# Edits to a helical minibinder against RsfS

The starting design was a 90-residue minibinder modelled against ribosomal silencing factor RsfS from Bacteroidota.

Target sequence: MKRVKSRQTDSEQLNQLIVEGIRDKKGKNIVQLDLRKLGDAPADFFIICEGDSNTHVKAISDSIYKKVKDEMNTMPSHTEGSSNAKWVLMDYFNTVVHVFYPETRQFYELENLWSDAETTEFAEV

Starting sequence: RRRRRRRRRYKRLLKKMMILLPRVSNDDDDDDAVQFFSFSISFVYRLIDNADDDDDDDDDDDDDDDVDARIRYILRLLWMSLMTFLIRRR

Binder helix 1 lay along target Asp40 and the stretch from Phe107 to Asp116. Helix 3 crossed target strands bearing Glu80, Trp87 and Leu89, with the binder's last residue beside target Tyr108. All structures and changes in binding were computed, not measured. Each step edited the baseline, the best design up to that point.

## Step 1: arginine 90 to glutamine

The Gln90 variant was predicted to outperform the starting design in binding, and became the baseline. At the binder's C-terminus, Arg90 had rested against target Phe107 and Tyr108. Glutamine kept the backbone hydrogen bond to target Asn84, exchanged Phe107 for Trp87 and added a hydrogen bond to Tyr108. A shorter, neutral amide probably suited this aromatic patch.

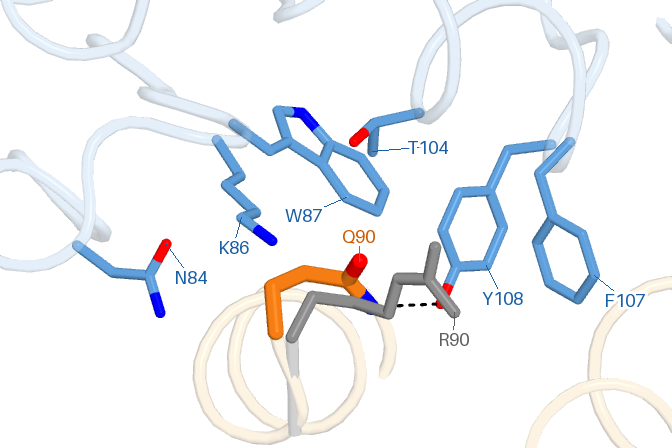
Arginine 90 to glutamine near target Asn84, Trp87, Phe107 and Tyr108, with the old side chain gray, the new one orange and target residues blue. Each close-up shows one of several predicted models, with close polar atoms joined by dashes; the description keeps to bonds found in a majority of the models.

## Step 2: arginine 12 to lysine, lysine 16 to tryptophan, tryptophan 79 to methionine

Swapped into the baseline, Lys12, Trp16 and Met79 severely impaired predicted binding and were discarded. In helix 1, positions 12 and 16 both lost salt bridges to target Asp40, instead hydrogen bonding to the backbone of target Leu113 and Tyr108, respectively. In helix 3, Met79 retained target Pro42 and Trp114 but lost Phe46. The missing charge pairs offered a plausible cause, although no edit was isolated.

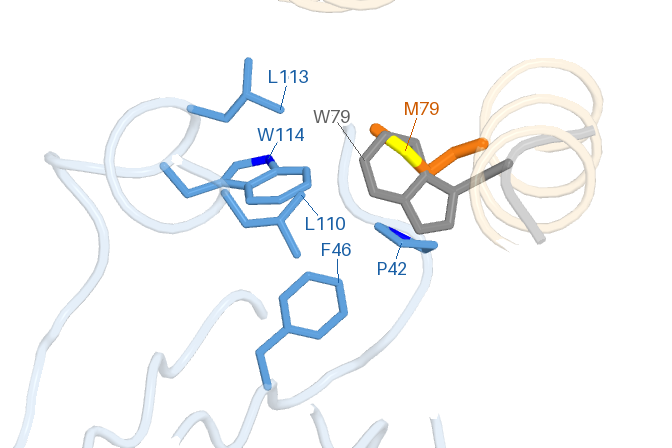
Tryptophan 79 to methionine, with target Pro42, Phe46, Leu113 and Trp114.

## Step 3: lysine 16 to threonine

Judged against the baseline, Thr16 conferred greatly diminished predicted binding and was dropped. Threonine still touched target Leu113 and Trp114, but the salt bridge to Asp40 disappeared, as did binder Arg12's hydrogen bond to the backbone of target Leu38. Like the tryptophan variant, this suggested that the pose relied on a long, positive side chain here.

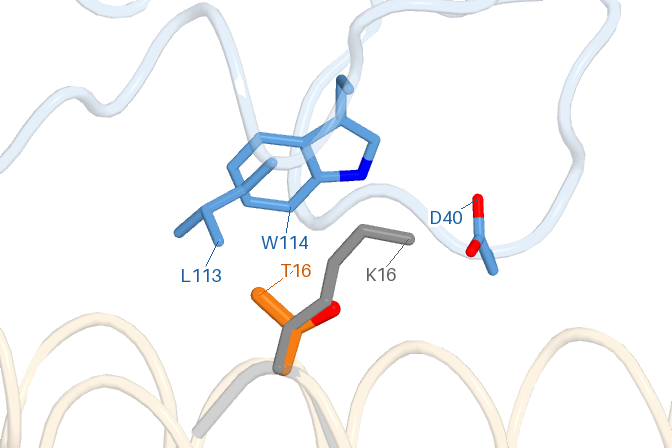
Lysine 16 to threonine, with target Asp40, Leu113 and Trp114.

## Step 4: threonine 84 to lysine, leucine 86 to aspartate, isoleucine 87 to tryptophan

The Lys84, Asp86 and Trp87 variant fell far below the baseline in predicted binding and was set aside. The original helix 3 residues had together covered target Glu80, Trp87, Leu89 and Tyr108. The variant could not be placed reliably, so its contacts were unknown. A carboxylate against aromatic rings, or crowding by the new tryptophan, may have been responsible.

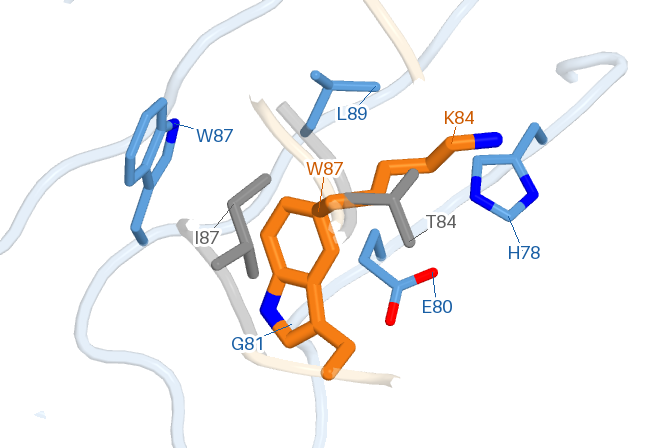
Isoleucine 87 to tryptophan and threonine 84 to lysine, laid onto the earlier pose near target His78, Glu80, Trp87 and Leu89.

## Step 5: arginine 9 to phenylalanine, arginine 76 to tyrosine, methionine 83 to glutamine

Introducing Phe9, Tyr76 and Gln83 sharply impaired predicted binding, so the baseline stood. Binder Arg9 had touched target Gly39, Arg76 had formed a salt bridge with target Asp91, and Met83 had lain against target Trp87 and Leu89. Again, no dependable pose emerged. Removing two positive charges and making a hydrophobic contact polar could each have contributed.

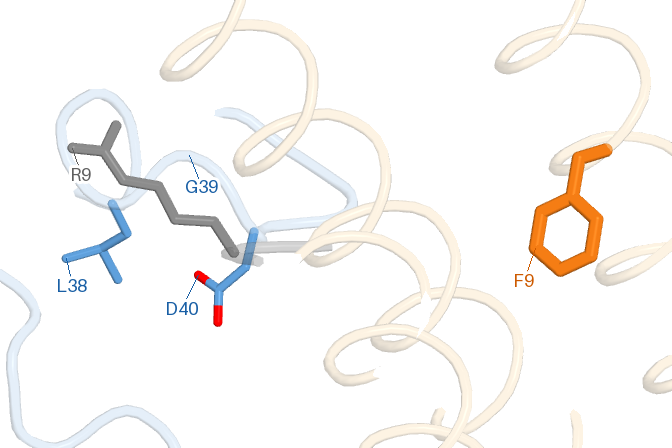
Arginine 9 to phenylalanine, laid onto the earlier pose near target Leu38, Gly39 and Asp40.

## Step 6: threonine 84 to arginine, leucine 86 to methionine, isoleucine 87 to alanine

Relative to the baseline, Arg84, Met86 and Ala87 conferred improved predicted binding, and all three were carried forward. Binder Thr84 had merely touched target Glu80, whereas arginine formed a salt bridge with it, hydrogen bonded to His78 and reached Leu89. Met86 preserved contact with target Trp87 and Tyr108, while Ala87 gave up Glu80 and Leu89, keeping only Trp87. The alanine may have made room for the arginine, but individual contributions were unresolved.

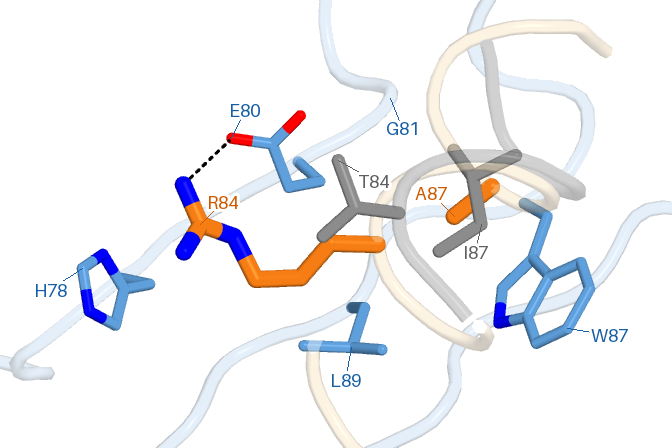
Isoleucine 87 to alanine and threonine 84 to arginine, with target His78, Glu80, Trp87 and Leu89.

## Step 7: arginine 12 to leucine, arginine 84 to proline

The Leu12 and Pro84 variant was predicted to underperform the baseline by a wide margin and was rejected. Leu12 only grazed target Asp40, losing the salt bridge. Pro84 remained against target His78, Glu80 and Leu89 but made neither of arginine's polar interactions. Proline also lacks a backbone hydrogen-bond donor and may have strained helix 3.

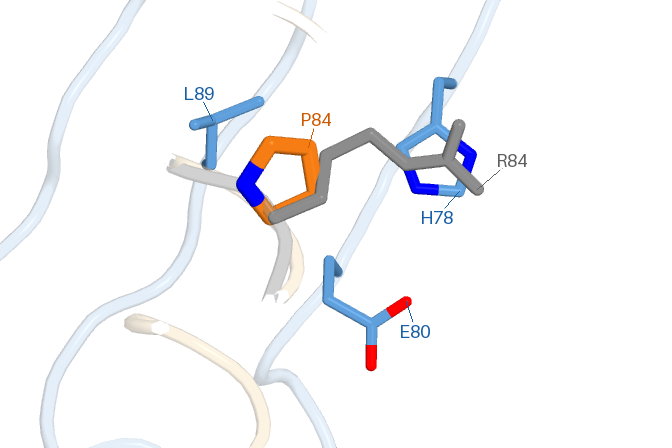
Arginine 84 to proline, with target His78, Glu80 and Leu89.

## Step 8: leucine 13 to arginine, valine 44 to isoleucine

Placed in the baseline, Arg13 and Ile44 boosted predicted binding, and both were kept. Binder Leu13 had touched only target Trp114. Arginine retained that contact, formed salt bridges with Asp40 and Asp116, and hydrogen bonded to the Leu113 backbone. The pose shifted, with binder Arg9 also pairing with target Asp116 and Lys16 bonding to the backbone of target Asn112. Position 44, in helix 2, made no lasting contact in either form, so the arginine was the likelier contributor, though untested alone.

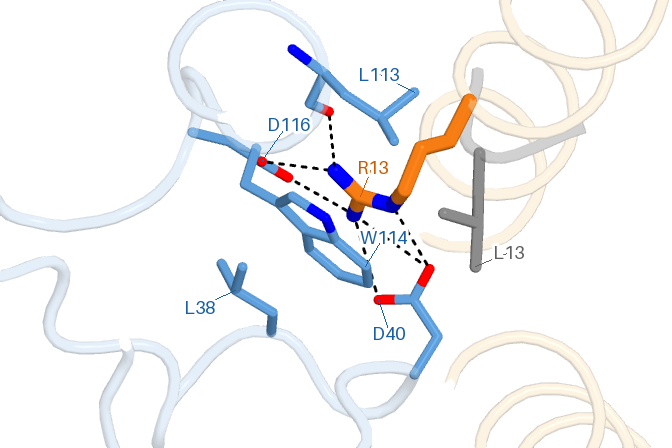
Leucine 13 to arginine, with the old binder laid onto the new pose near target Asp40, Leu113, Trp114 and Asp116.

## Step 9: phenylalanine 43 to lysine

Compared with the baseline, Lys43 conferred essentially no change in predicted binding and was not adopted. Neither side chain at this helix 2 position engaged the target steadily, which probably explained the tolerance.

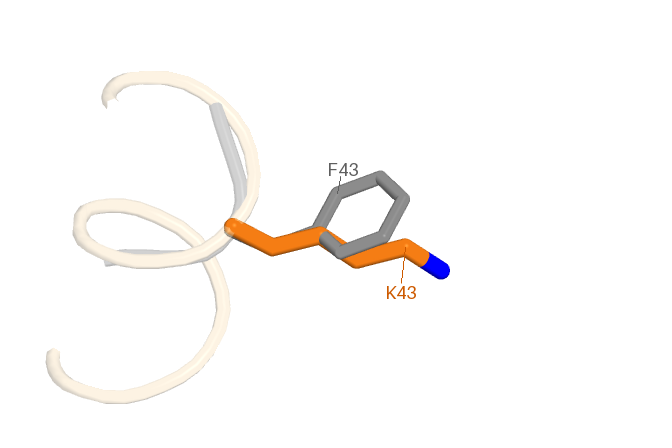
Phenylalanine 43 to lysine, with no target residue close enough to draw.

## Step 10: arginine 13 to tyrosine, arginine 84 to threonine

The Tyr13 and Thr84 variant trailed the baseline heavily in predicted binding and was discarded. In a shifted pose, Tyr13 lay against target Ala41, Pro42 and Trp114, without the salt bridges to Asp40 and Asp116. Thr84 kept only a simple contact with target Glu80. Binder Lys16 picked up Asp116, but this apparently could not compensate for losing charge pairs on both helices.

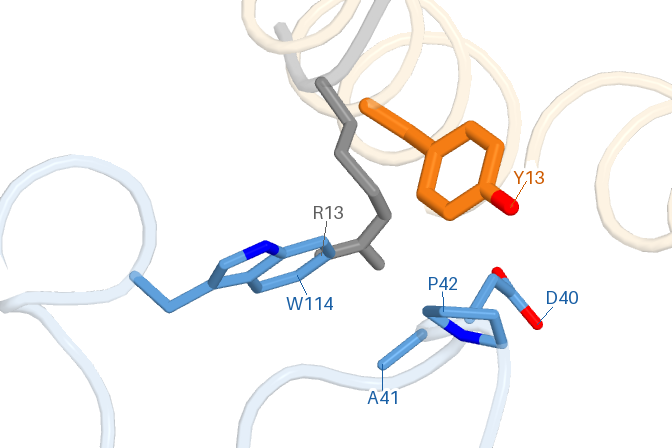
Arginine 13 to tyrosine, with the old binder laid onto the new pose near target Asp40, Ala41, Pro42 and Trp114.

## Step 11: arginine 12 to isoleucine, arginine 76 to phenylalanine, glutamine 90 to serine

Swapping in Ile12, Phe76 and Ser90 greatly impaired predicted binding, and none was retained. Binder Arg12 had by now only brushed target Asp116, so the visible losses lay mostly elsewhere. Phe76 kept target Pro42 but lost Asp40, Ala41 and the hydrogen bond to the Gly39 backbone. Ser90 held its backbone bond to target Asn84 but seemed too short to reach Trp87, Thr104 or Tyr108.

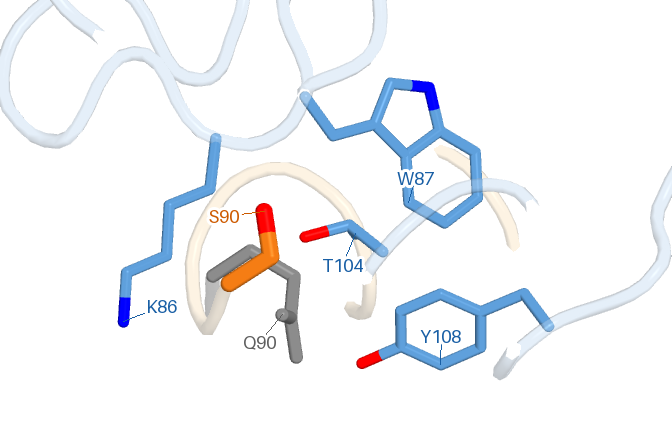
Glutamine 90 to serine, with target Trp87, Thr104 and Tyr108.

## Step 12: arginine 23 to lysine, tryptophan 79 to alanine

Judged against the baseline, Lys23 and Ala79 left predicted binding about the same and were not kept. In helix 1, Lys23 maintained contact with target Phe107 and added a hydrogen bond to its backbone. Ala79 still touched target Pro42 and Trp114, while binder Met83 gained target Leu110. The large indole ring therefore appeared dispensable in this pose.

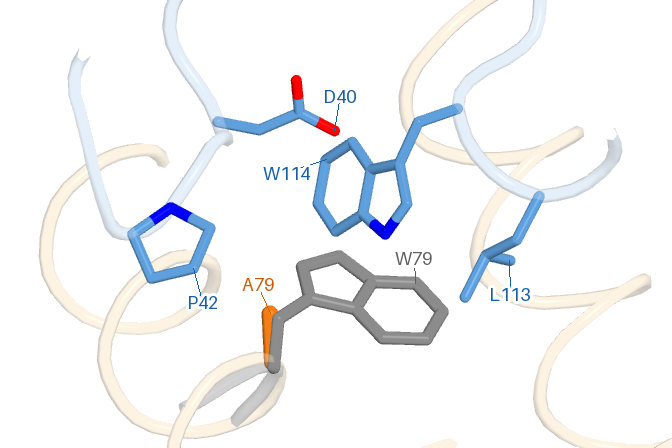
Tryptophan 79 to alanine, with target Pro42, Leu113 and Trp114.

## Step 13: leucine 20 to phenylalanine, valine 24 to isoleucine, leucine 75 to isoleucine

The Phe20, Ile24 and Ile75 variant substantially underperformed the baseline in predicted binding and was dropped. Phe20 kept target Tyr108 but traded Phe107 for Leu110 and Leu113. Ile24 lost target Tyr108, and Ile75 scarcely reached target Asp40. The salt bridge from binder Arg9 and the hydrogen bond from binder Arg76 also vanished. Added bulk in helix 1 may have unsettled the fit, although the contacts did not single out a cause.

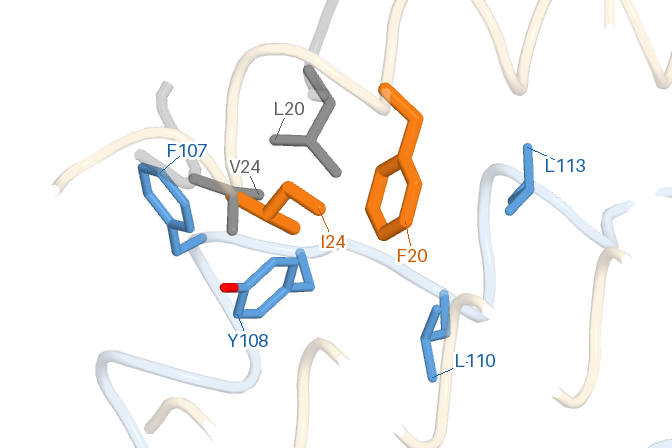
Leucine 20 to phenylalanine and valine 24 to isoleucine, with target Phe107, Tyr108, Leu110 and Leu113.

## Step 14: aspartate 55 to valine, serine 81 to asparagine

Introduced into the baseline, Val55 and Asn81 did not appreciably alter predicted binding and were left out. Position 55, in a loop, and position 81, in helix 3, had no persistent target contact before or after.

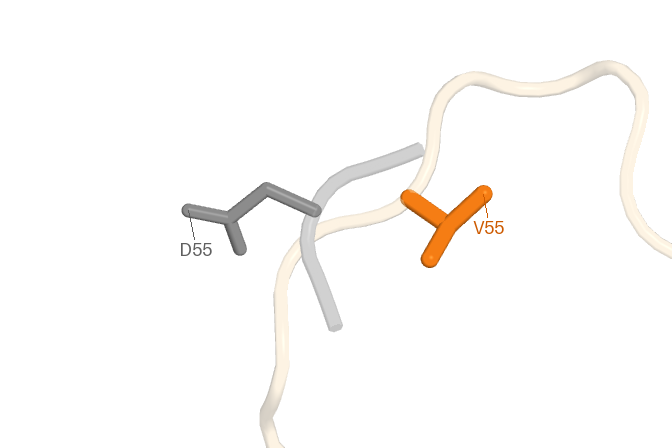
Aspartate 55 to valine, with no target residue close enough to draw.

## Step 15: arginine 23 to lysine, arginine 46 to alanine

Against the baseline, Lys23 and Ala46 conferred no clear change in predicted binding and were not adopted. Lysine again substituted for arginine against target Phe107, while position 46, in helix 2, remained without steady contact.

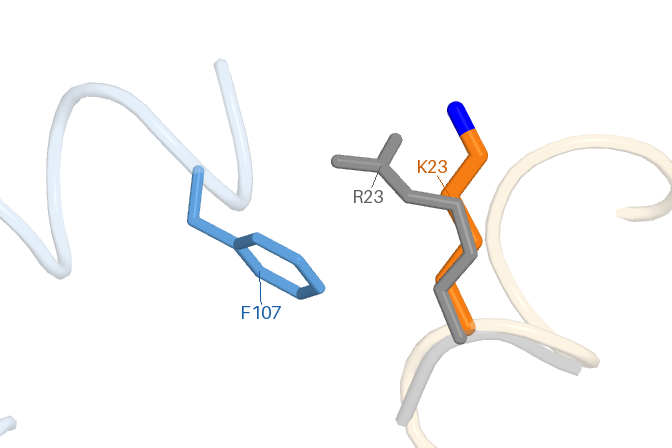
Arginine 23 to lysine, with target Phe107.

## Step 16: arginine 7 to tyrosine, aspartate 68 to glutamate, tryptophan 79 to alanine

The Tyr7, Glu68 and Ala79 variant paralleled the baseline in predicted binding and did not replace it. Positions 7 and 68 never settled against the target. Ala79 again retained target Pro42 and Trp114, and small contact gains and losses at other binder positions apparently balanced out.

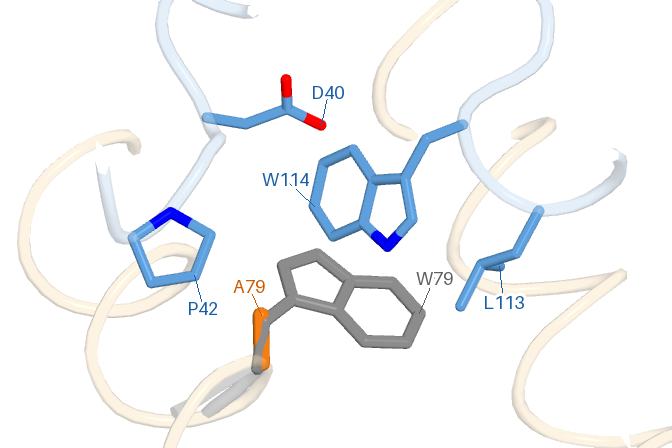
Tryptophan 79 to alanine, with target Asp40, Pro42, Leu113 and Trp114.

## The resulting design and what the target favored

The best design came from step 8 and carried Arg13, Ile44, Arg84, Met86, Ala87 and Gln90. It was predicted to bind far better than the start, with a confidently modelled interface.

Final sequence: RRRRRRRRRYKRRLKKMMILLPRVSNDDDDDDAVQFFSFSISFIYRLIDNADDDDDDDDDDDDDDDVDARIRYILRLLWMSLMRFMARRQ

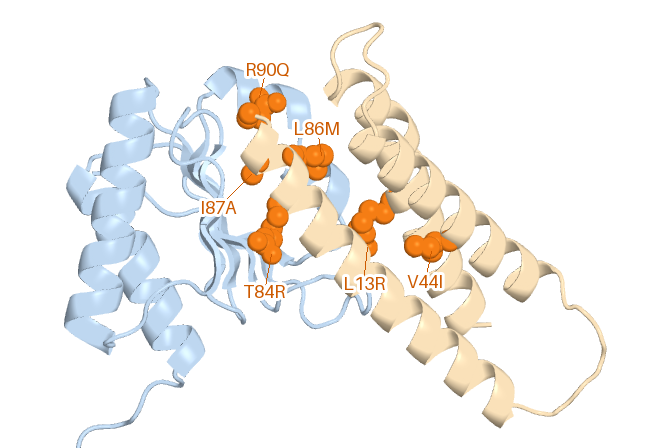
The final complex, with the target pale blue, the binder pale orange and side chains differing from the start as orange spheres.

The predictions favored long, positive side chains facing the target's acidic sites: binder Arg13, supported by Arg9, at Asp40 and Asp116, and binder Arg84, supported by Arg88, at Glu80. They also favored keeping binder Lys16 and Arg76, which ended up hydrogen bonded to target Asn112 and Gly39, respectively. The target's Trp87, Phe107 and Tyr108 patch suited moderate hydrophobic residues at binder positions 20, 24 and 86, alanine at 87 and glutamine at 90, while binder Met80 and Met83 covered the neighboring strands. Position 79 tolerated alanine, position 23 tolerated lysine, and edits confined to non-contacting positions changed little.

The predictions argued against neutralizing the interface's positive residues, enlarging side chains at positions 20, 24 or 87, and placing proline at 84, aspartate at 86 or serine at 90. Most of these cautions came from combined edits, and only those at positions 16 and 90 on the interface were ever tested singly, as threonine and glutamine, respectively.